# Substitutions in a nanobody against a Sneathiella DUF922 protein

The target is a DUF922 domain-containing protein from Sneathiella, possibly a single domain of it, and the binder is a 122-residue nanobody. All structures and effects here come from computation, not from experiment.

Target: MLHALFEVFFLGLLGSIAYLPSAQAATDAACRAIWKEPEVDIKVVSAAPSLDHGKSSDQIERIAKKSGFAKSSSHANLLGLTHSSTGPTLSAATNSQEVAPGKYCVRLDRVRLTIGSRKTNVYIDRKYRKSSCAYKTILAHEMEHVRINEQIVQDYMPKIRRELKERAAGIEPFYTKNPKKARRSIANRLLFELDPLLEEFNEARLRANDVIDTPEAYAATQAKCRDW

Starting design: QVQLQESGGGLVQAGGSLRLSCAASGTIEFSDVLGWYRQAPGKERELVASIRGFRTTNYADSVKGRFTISRDNAKNTVYLQMNSLKPEDTAVYYCAVEASGWFGSPPDEVYWGQGTQVTVSS

The two are predicted to dock like this:
């Protein structure tokens, strides 16, 4: 009689205490429940080159030095220059639902990663007439840099897409007072996680371009024409 | 168009420390390359440190282990922590931003600050 009442009393008390999750944990679970797999898009840019035939070799070399790509080698190795503004950018689109005044539940809806050449300038020394063998040969060489950059993007596309999709899917919905700040935070988190792969991609691009800019490659290019 | 303003320069004794800051008027993006350069009287401007992405840094050999570059994109600011300063570190220090500069930037997409003097006395 006393034993049965004692057991019910202990179960009731322990059950009540054990069933009280933290208010913050329950709130977080409710926001996480709106999760949807985000759409992932990779925009590849390959800006048409802007050709500048109005500069001297000295001016072209100064341009190369300012970008930090100038080699310590002599002017004789620089027949032309391809300069491309590149750098990964990421934009995030979010869905936000106001759940109380000034409190939002934010979900990642879509991610766009933009890679490739946003702006490309090709420089050829003005001393090479457009009809000359030298001009055409230099132009073809500089256009090979453009082709190499496009190829490296294509080579890395499957790996970049796969990693971005995995990382984006791992962004759970969360509460915020500032949806715009939350959107920027998501974009920065994704870029942080992608940074090692994006650096690997950038290094591969640099190596592939270096192959056609060796002294041996320049000598082979110069051998295509009798007059320079 | 980005405007850059350096601060934190000054006079310091050898072995001392300074922290340079560079505030940008516009948003600093992940795609941007940030750097610190210096120019001593009669010398050409030289790269001191650069950062791309969140963690890819490069340092001049003369400053490795003593200087640290960092970025705070939320504050649109880049920093140079300079420790164990030597008289040879005396120069005007310039902040630079290379817009979309992971493979270099055209000259019209490289932005420079006005410079801050660092003087290290013996």
């Amino acid at each position: 009689m006393l034993h049965a009442l004692f057991e019910v009393f202990f179960l009731g008390l322990l059950g009540s205490i054990a069933y009280l999750p933290s208010a913050q944990a329950a709130t977080d679970a409710a926001c996480r429940a709106i999760w949807k797999e985000p759409e992932v898009d990779i925009k590849v840019v390959s800006a048409a080159p802007s050709l500048d035939h109005g500069k001297s070799s000295d001016q072209i070399e100064r341009i190369a030095k300012k970008s930090g790509f100038a080699k310590s080698s002599s002017h004789a190795n620089l027949l032309g220059l391809t300069h491309s503004s590149t750098g990964p950018t990421l934009s995030a689109a979010t869905n936000s639902q106001e759940v109380a005044p000034g409190k939002y539940c934010v979900r990642l809806d879509r991610v766009r990663l933009t890679i490739g050449s946003r702006k490309t300038n090709v420089y050829i020394d003005r001393k090479y007439r457009k009809s000359s063998c030298a001009y055409k040969t230099i132009l073809a060489h500089e256009m090979e840099h453009v082709r190499i950059n496009e190829q490296i993007v294509q080579d890395y596309m499957p790996k970049i897409r796969r990693e971005l999709k995995e990382r984006a899917a791992g962004i759970e919905p969360f509460y915020t007072k500032n949806p715009k700040k939350a959107r920027r935070s998501i974009a920065n988190r994704l870029l942080f996680e992608l940074d090692p792969l994006l650096e690997e991609f950038n290094e591969a691009r640099l190596r592939a371009n270096d192959v056609i800019d060796t002294p041996e490659a320049y000598a082979a290019t110069q051998a295509k024409c009798r007059d320079w | 168009q980005v405007q850059l303003q350096e601060s934190g320069g000054g006079l310091v004794q050898a072995g001392g420390s300074l922290r340079l800051s560079c505030a940008a008027s516009g948003t600093i993006e992940f795609s941007d390359v940030l750097g610190w350069y210096r120019q001593a009287p009669g010398k050409e401007r030289e790269l001191v440190a650069s950062i791309r992405g969140f963690r890819t840094t490069n340092y001049a050999d003369s400053v490795k282990g003593r200087f640290t570059i960092s970025r705070d994109n939320a504050k649109n600011t880049v920093y140079l922590q300079m420790n164990s300063l030597k008289p040879e570190d005396t120069a005007v220090y310039y902040c630079a931003v290379e817009a979309s500069g992971w493979f270099g930037s055209p000259p019209d997409e490289v932005y420079w600050g006005q410079g801050t003097q660092v003087t290290v006395s013996s």

Numbering runs sequentially along each chain, not by an antibody scheme. In CDR1, Phe30 lies against target Pro88, Leu191, Asp195 and Leu198. CDR2 follows a target helix, where Arg52 forms salt bridges with Glu199 and Glu203, and Arg55 with Asp195. In CDR3, Trp102 and Phe103 sit between that helix and the target loop around Thr86, while Asp108 and Glu109 pair with target Lys119. This design is the first baseline.

## Trial 1: Ser100Tyr

Ser100 in CDR3 touches target Ser85 and Thr86, hydrogen-bonding to the Thr86 backbone and to Arg118. Ser100Tyr is predicted to stabilize the complex and becomes the baseline. The tyrosine rests against Arg118, plausibly a favorable pairing of aromatic ring and guanidinium. The pose also shifts, bringing binder Ser31 and Tyr37 into hydrogen bonds with the target backbone, so the benefit may not be purely local.

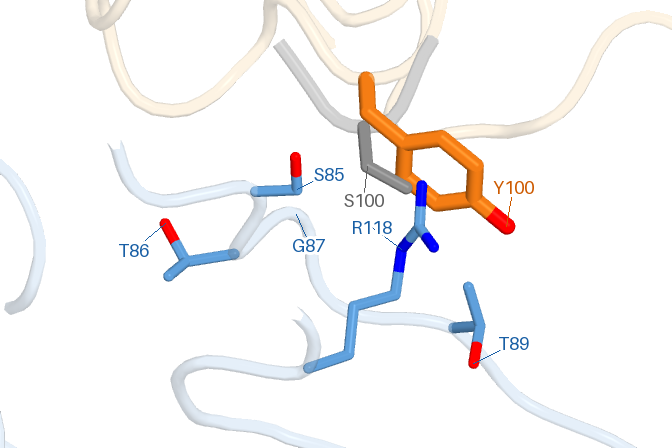
Ser100Tyr near target Thr86 and Arg118, with the old side chain gray, the new one orange and target residues blue. Throughout, dashed lines are the polar contacts of just the one model drawn; a bond that most other predictions lack is treated as absent in the text.

## Trial 2: Tyr100Arg

Tyr100 leans on target Arg118. If Tyr100Arg were made, binding would probably be severely compromised. No reliable pose emerges. Unlike serine or tyrosine, arginine brings a positive charge that Arg118 may repel.

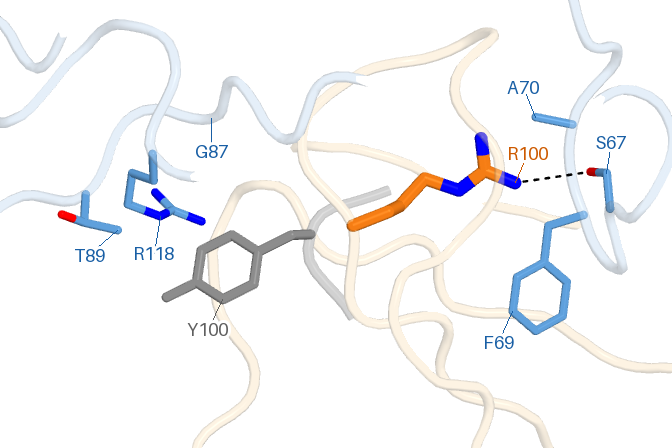
Tyr100Arg with target Gly87, Thr89 and Arg118.

## Trial 3: Phe30Tyr

Phe30 in CDR1 contacts target Pro88, Leu191, Asp195 and Leu198. With Phe30Tyr, the modelled association is favored over the baseline, and the substitution is carried forward. The ring keeps its neighbors and adds a hydrogen bond to Asp195, while binder Arg55 regains the Asp195 salt bridge it lost in trial 1. Tyrosine seems suited to a hydrophobic patch with an acidic edge.

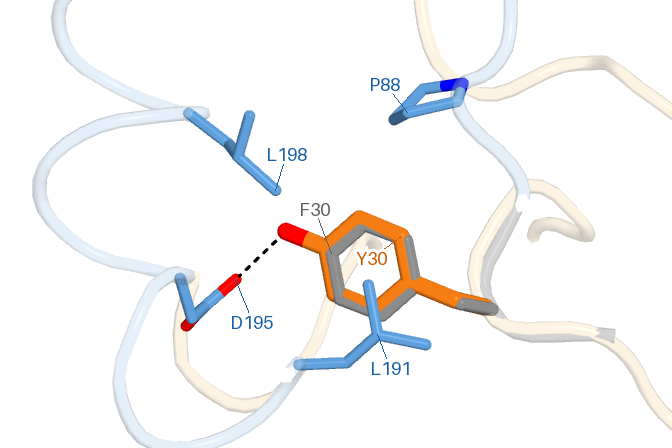
Phe30Tyr among target Pro88, Leu191, Asp195 and Leu198.

## Trial 4: Gly53Arg

Gly53 in CDR2 only grazes target Asp195. Carrying Gly53Arg, the binder is predicted to bind far worse than the baseline. It finds no dependable placement despite the nearby opposite charge, perhaps because a side chain has no room against the helix.

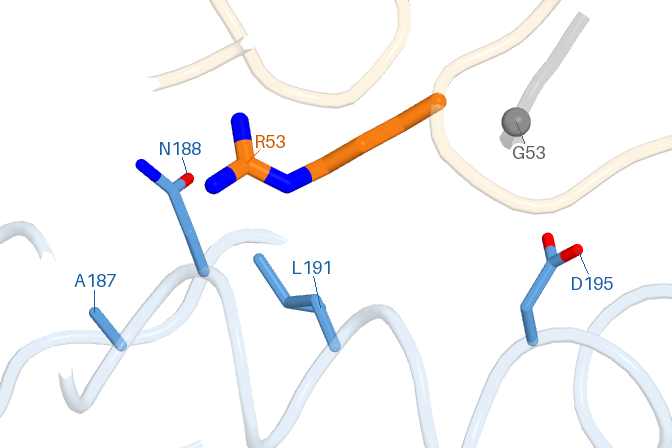
Gly53Arg laid onto the earlier pose, near target Asn188, Leu191 and Asp195.

## Trial 5: Glu98Tyr

Glu98 in CDR3 hydrogen-bonds to target Ser67 and the backbone of Gly68 and Phe69. With Glu98Tyr in place, computed binding stays about level, and the baseline is retained. Tyrosine contacts Ser67 and Gly68 without those bonds, while binder Tyr100 and Trp102 gain backbone bonds to target Thr86. Gains and losses may cancel.

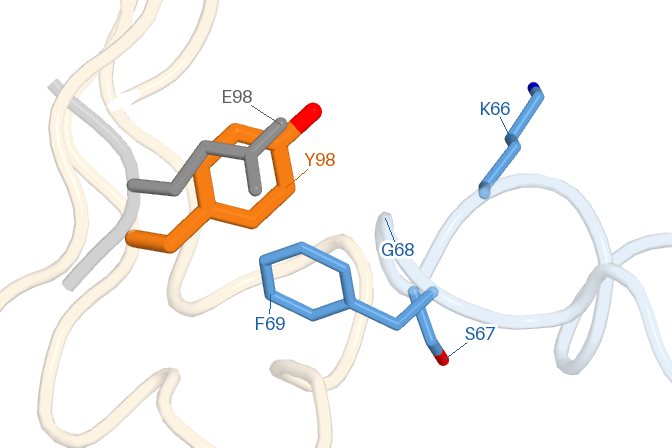
Glu98Tyr beside target Ser67, Gly68 and Phe69.

## Trial 6: Arg55Val

Arg55 in CDR2 lies across target Phe192 and Pro196, bonds to the Phe192 backbone and forms a salt bridge with Asp195. Adding Arg55Val should make predicted binding much weaker. Only the residue's backbone hydrogen bond to Asp195 survives. Valine evidently lacks both the reach and the charge this part of the helix favors.

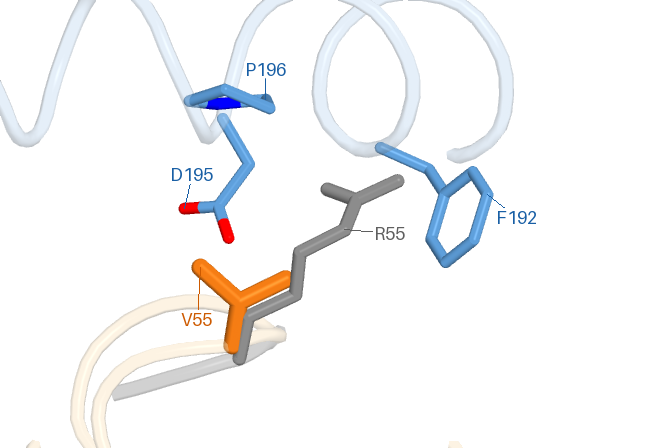
Arg55Val with target Phe192, Asp195 and Pro196.

## Trial 7: Thr56Arg + Pro106Ala

Thr56 in CDR2 hydrogen-bonds to target Glu199, and Pro106 in CDR3 contacts target Ile63, Ala64 and His83. The pair is predicted to destabilize the complex. Arg56 forms salt bridges with Glu199 and Glu203, and Ala106 trades Ile63 and Ala64 for backbone bonds to target Ser84 and Ser85. Lost proline packing or rigidity may outweigh the new bonds, but neither substitution is isolated.

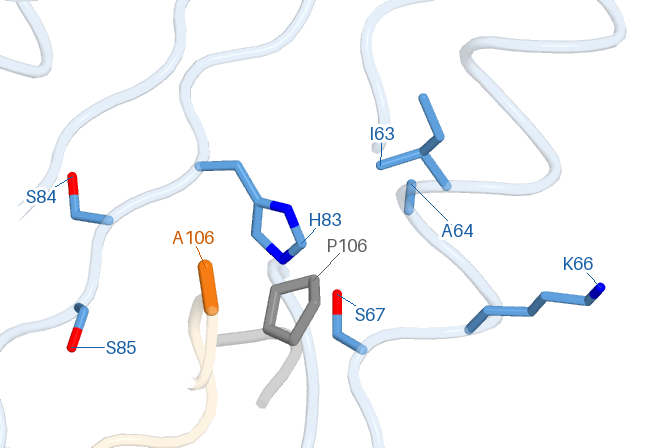
Pro106Ala near target Ile63, His83, Ser84 and Ser85.

## Trial 8: Ile28Asp + Val33Leu

In CDR1, the Ile28 backbone bonds to target Arg184, and Val33 touches target Phe69. With both substitutions, binding would probably be badly compromised. The model yields no trustworthy pose. Either could disturb the shape of CDR1, but the contacts do not settle the cause.

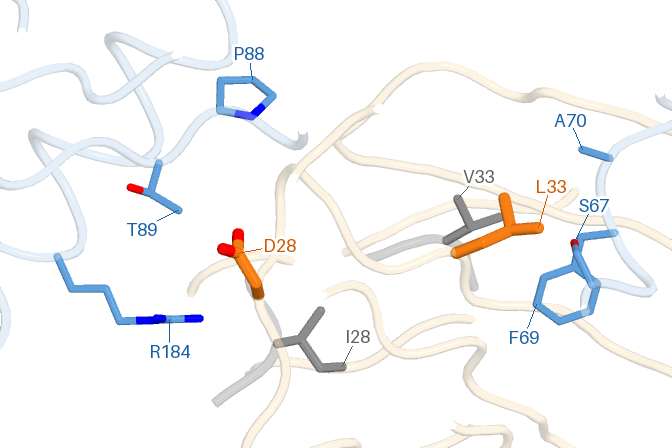
Ile28Asp + Val33Leu laid onto the earlier pose, near target Phe69 and Arg184.

## Trial 9: Thr56Ala

Thr56 sits against target Glu199 and hydrogen-bonds to it. For the binder carrying Thr56Ala, the predicted association is strongly disfavored relative to the baseline. Alanine hardly reaches Glu199, and binder Arg52 loses its salt bridge to target Glu203. The threonine hydroxyl probably helps seat CDR2 on these acidic residues.

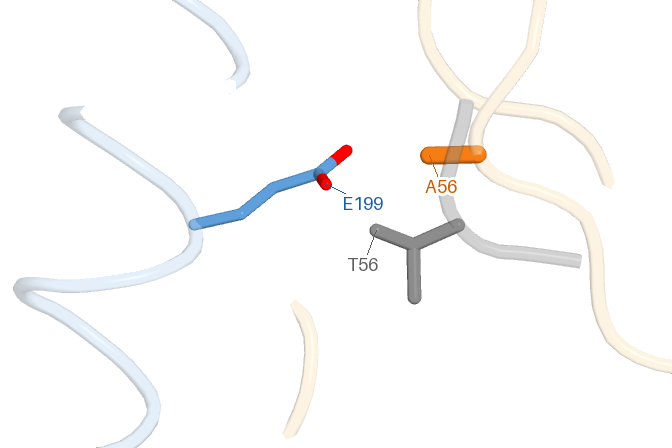
Thr56Ala opposite target Glu199.

## Trial 10: Gly53Ile

Gly53 makes marginal contact with target Asp195. Carrying Gly53Ile, the binder is expected to bind far worse than the baseline. No convincing pose is found. Isoleucine is uncharged, so the problem it shares with arginine is likely bulk or the loss of glycine's backbone freedom.

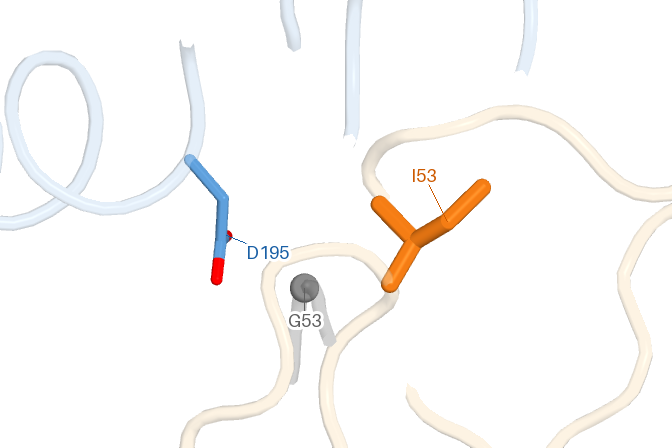
Gly53Ile laid onto the earlier pose, beside target Asp195.

## Trial 11: Gly53Lys

The baseline's Gly53 just brushes target Asp195. With Gly53Lys in place, predicted binding falls steeply. The pose is again uncertain, suggesting that even a flexible, oppositely charged side chain cannot be accommodated.

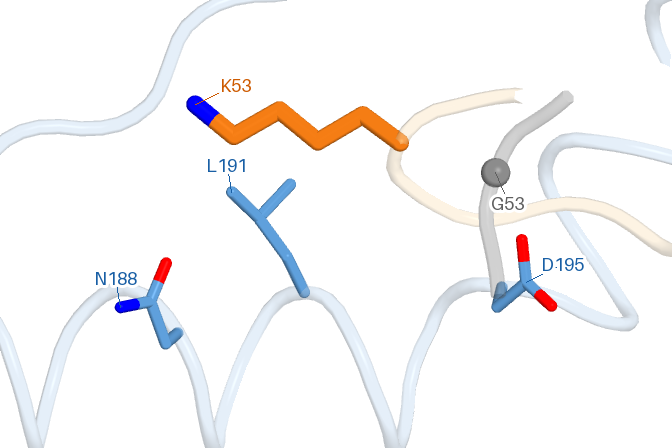
Gly53Lys laid onto the earlier pose, near target Asn188, Leu191 and Asp195.

## Trial 12: Tyr30Arg + Ser31Asp

Tyr30 covers target Pro88, Leu191 and Leu198 and bonds to Asp195, while Ser31 touches target Gly87 and bonds to the Pro88 backbone. Adding Tyr30Arg + Ser31Asp should make modelled binding much weaker. No clear binding mode remains. Charges may be costly against this largely nonpolar surface, though either substitution could be responsible.

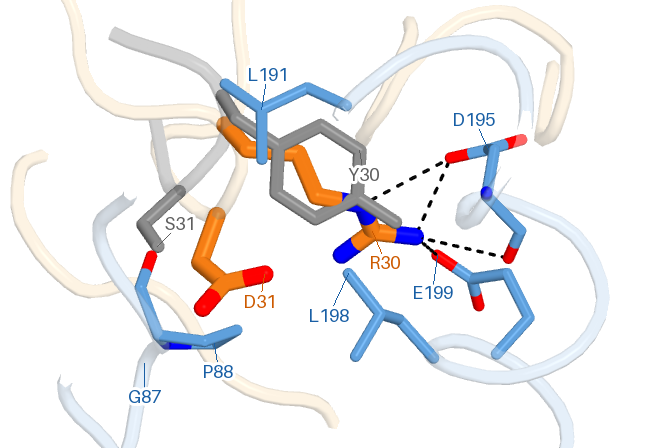
Tyr30Arg + Ser31Asp with target Gly87, Pro88, Leu191, Asp195 and Leu198.

## Trial 13: Pro106Gln + Pro107Val

In CDR3, Pro106 contacts target Ile63, Ala64 and His83, and Pro107 contacts target Lys66 and Ser67. Together the substitutions destabilize the computed complex. Gln106 touches only His83 and Val107 only Ser67, and both backbone hydrogen bonds, to His83 and Lys66, disappear. The prolines may hold the loop in a shape that fits the target.

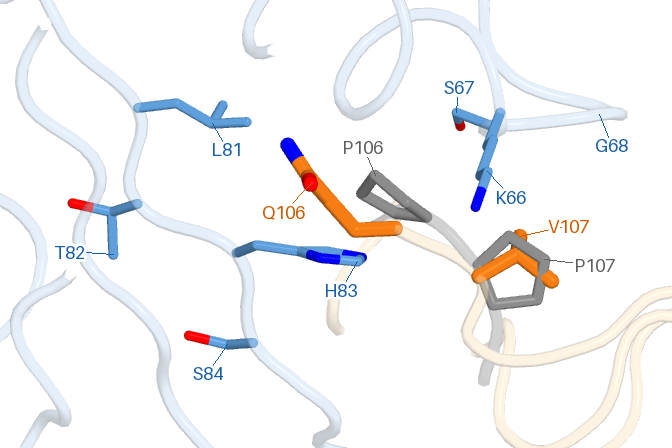
Pro106Gln + Pro107Val near target Lys66, Ser67 and His83.

## Trial 14: Tyr30Leu

Tyr30 rests on target Pro88, Leu191 and Leu198, hydrogen-bonded to Asp195. If Tyr30Leu were made, binding would be expected to suffer greatly. The binder has no well-defined placement. Since phenylalanine is tolerated without a hydroxyl, the likely missing feature is the aromatic ring.

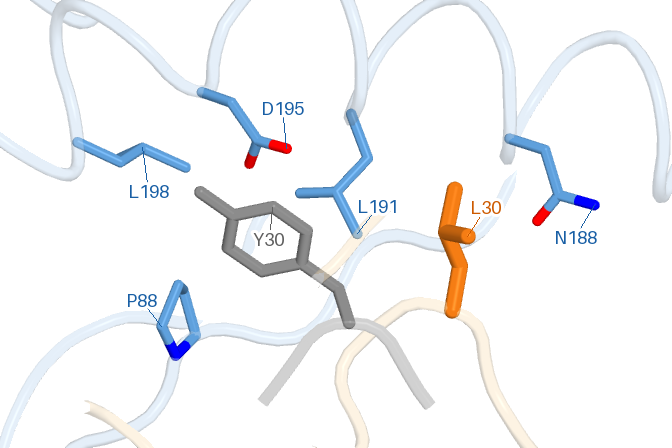
Tyr30Leu among target Pro88, Leu191, Asp195 and Leu198.

## Trial 15: Ala99Pro + Asp108Glu

In CDR3, Ala99 has no consistent target contact, while Asp108 hydrogen-bonds to target Lys66 and Ser85 and forms a salt bridge with Arg118. With this pair, the predicted association is favored over the baseline, and both substitutions are kept. Neither new residue touches the target consistently, so their own contacts do not explain the result. Binder Arg52 and Asn58 now meet target Phe69, and Tyr100 reaches Ser85. A reshaped CDR3 may seat the binder better, but the credit cannot be divided.

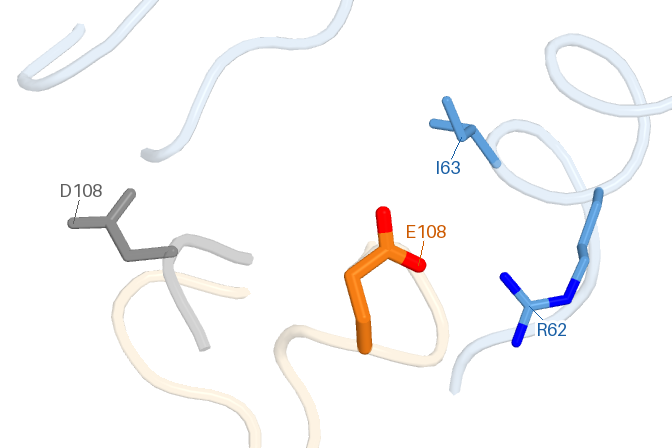
Asp108Glu near target Arg62 and Ile63, with the old binder laid onto the new pose.

## Trial 16: Gly53Gln + Asn58Leu

In CDR2, Gly53 skims target Asp195, and Asn58 touches target Phe69 and bonds to the Gly68 backbone. Carrying both substitutions, the binder is predicted to bind far worse than the baseline. No credible pose results. Earlier trials make position 53 a suspect, but leucine also lacks asparagine's hydrogen-bonding amide.

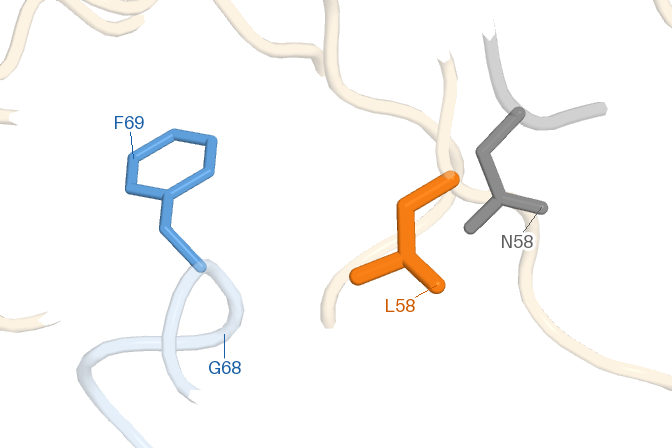
Asn58Leu beside target Gly68 and Phe69.

## Trial 17: Phe103Asn + Ser105Asp

In CDR3, Phe103 nestles among target Ser84, Thr86, Asn149, Asn202, Arg205 and Leu206, and the Ser105 backbone bonds to target Ser67. With this pair in place, computed binding falls. Both new residues bond to the Ser84 backbone, but Asn103 loses Asn149, Asn202 and Leu206. Polar bonds probably fail to replace the ring's packing, although Asp105 may contribute to the decline.

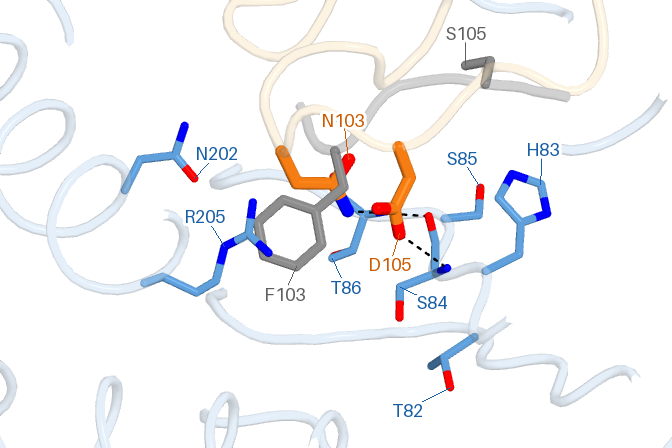
Phe103Asn + Ser105Asp near target His83, Ser84, Thr86 and Arg205.

## The final design

The best design, from trial 15, carries Phe30Tyr + Ala99Pro + Ser100Tyr + Asp108Glu. It is predicted to bind far better than the start, with a confidently modelled interface.

Final design: QVQLQESGGGLVQAGGSLRLSCAASGTIEYSDVLGWYRQAPGKERELVASIRGFRTTNYADSVKGRFTISRDNAKNTVYLQMNSLKPEDTAVYYCAVEPYGWFGSPPEEVYWGQGTQVTVSS

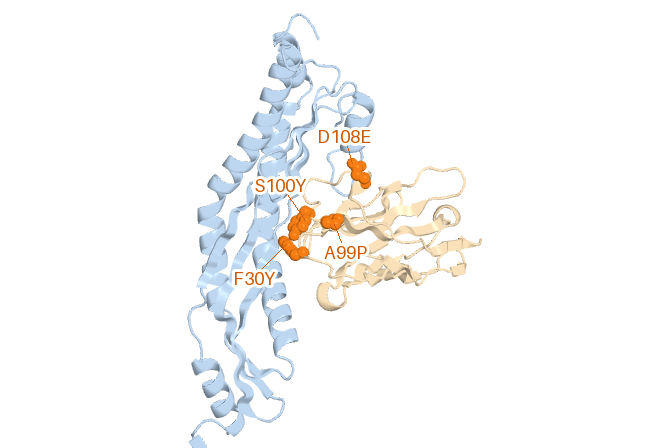
The final complex, with the target pale blue, the binder pale orange and side chains that differ from the start as orange spheres.

## What this target wants

Along the target helix, the predictions favor an aromatic residue at binder position 30, preferably tyrosine to bond with Asp195. CDR2 does best with glycine at 53, a long cationic arginine at 55 for Phe192 and Asp195, and threonine's hydroxyl at 56 for Glu199. Binder Arg52, Phe54 and Trp102 also carry the interface but were never varied.

In CDR3, the predictions favor tyrosine at 100 against target Arg118, and Pro99 with Glu108 as a pair. They also support keeping the Phe103 ring and the prolines at 106 and 107, though these were changed only in combinations.

They disfavor bulky residues at 53, leucine at 30, arginine at 100, and short nonpolar side chains at 55 or 56. Added salt bridges or hydrogen bonds do not guarantee better predicted binding when existing packing is lost.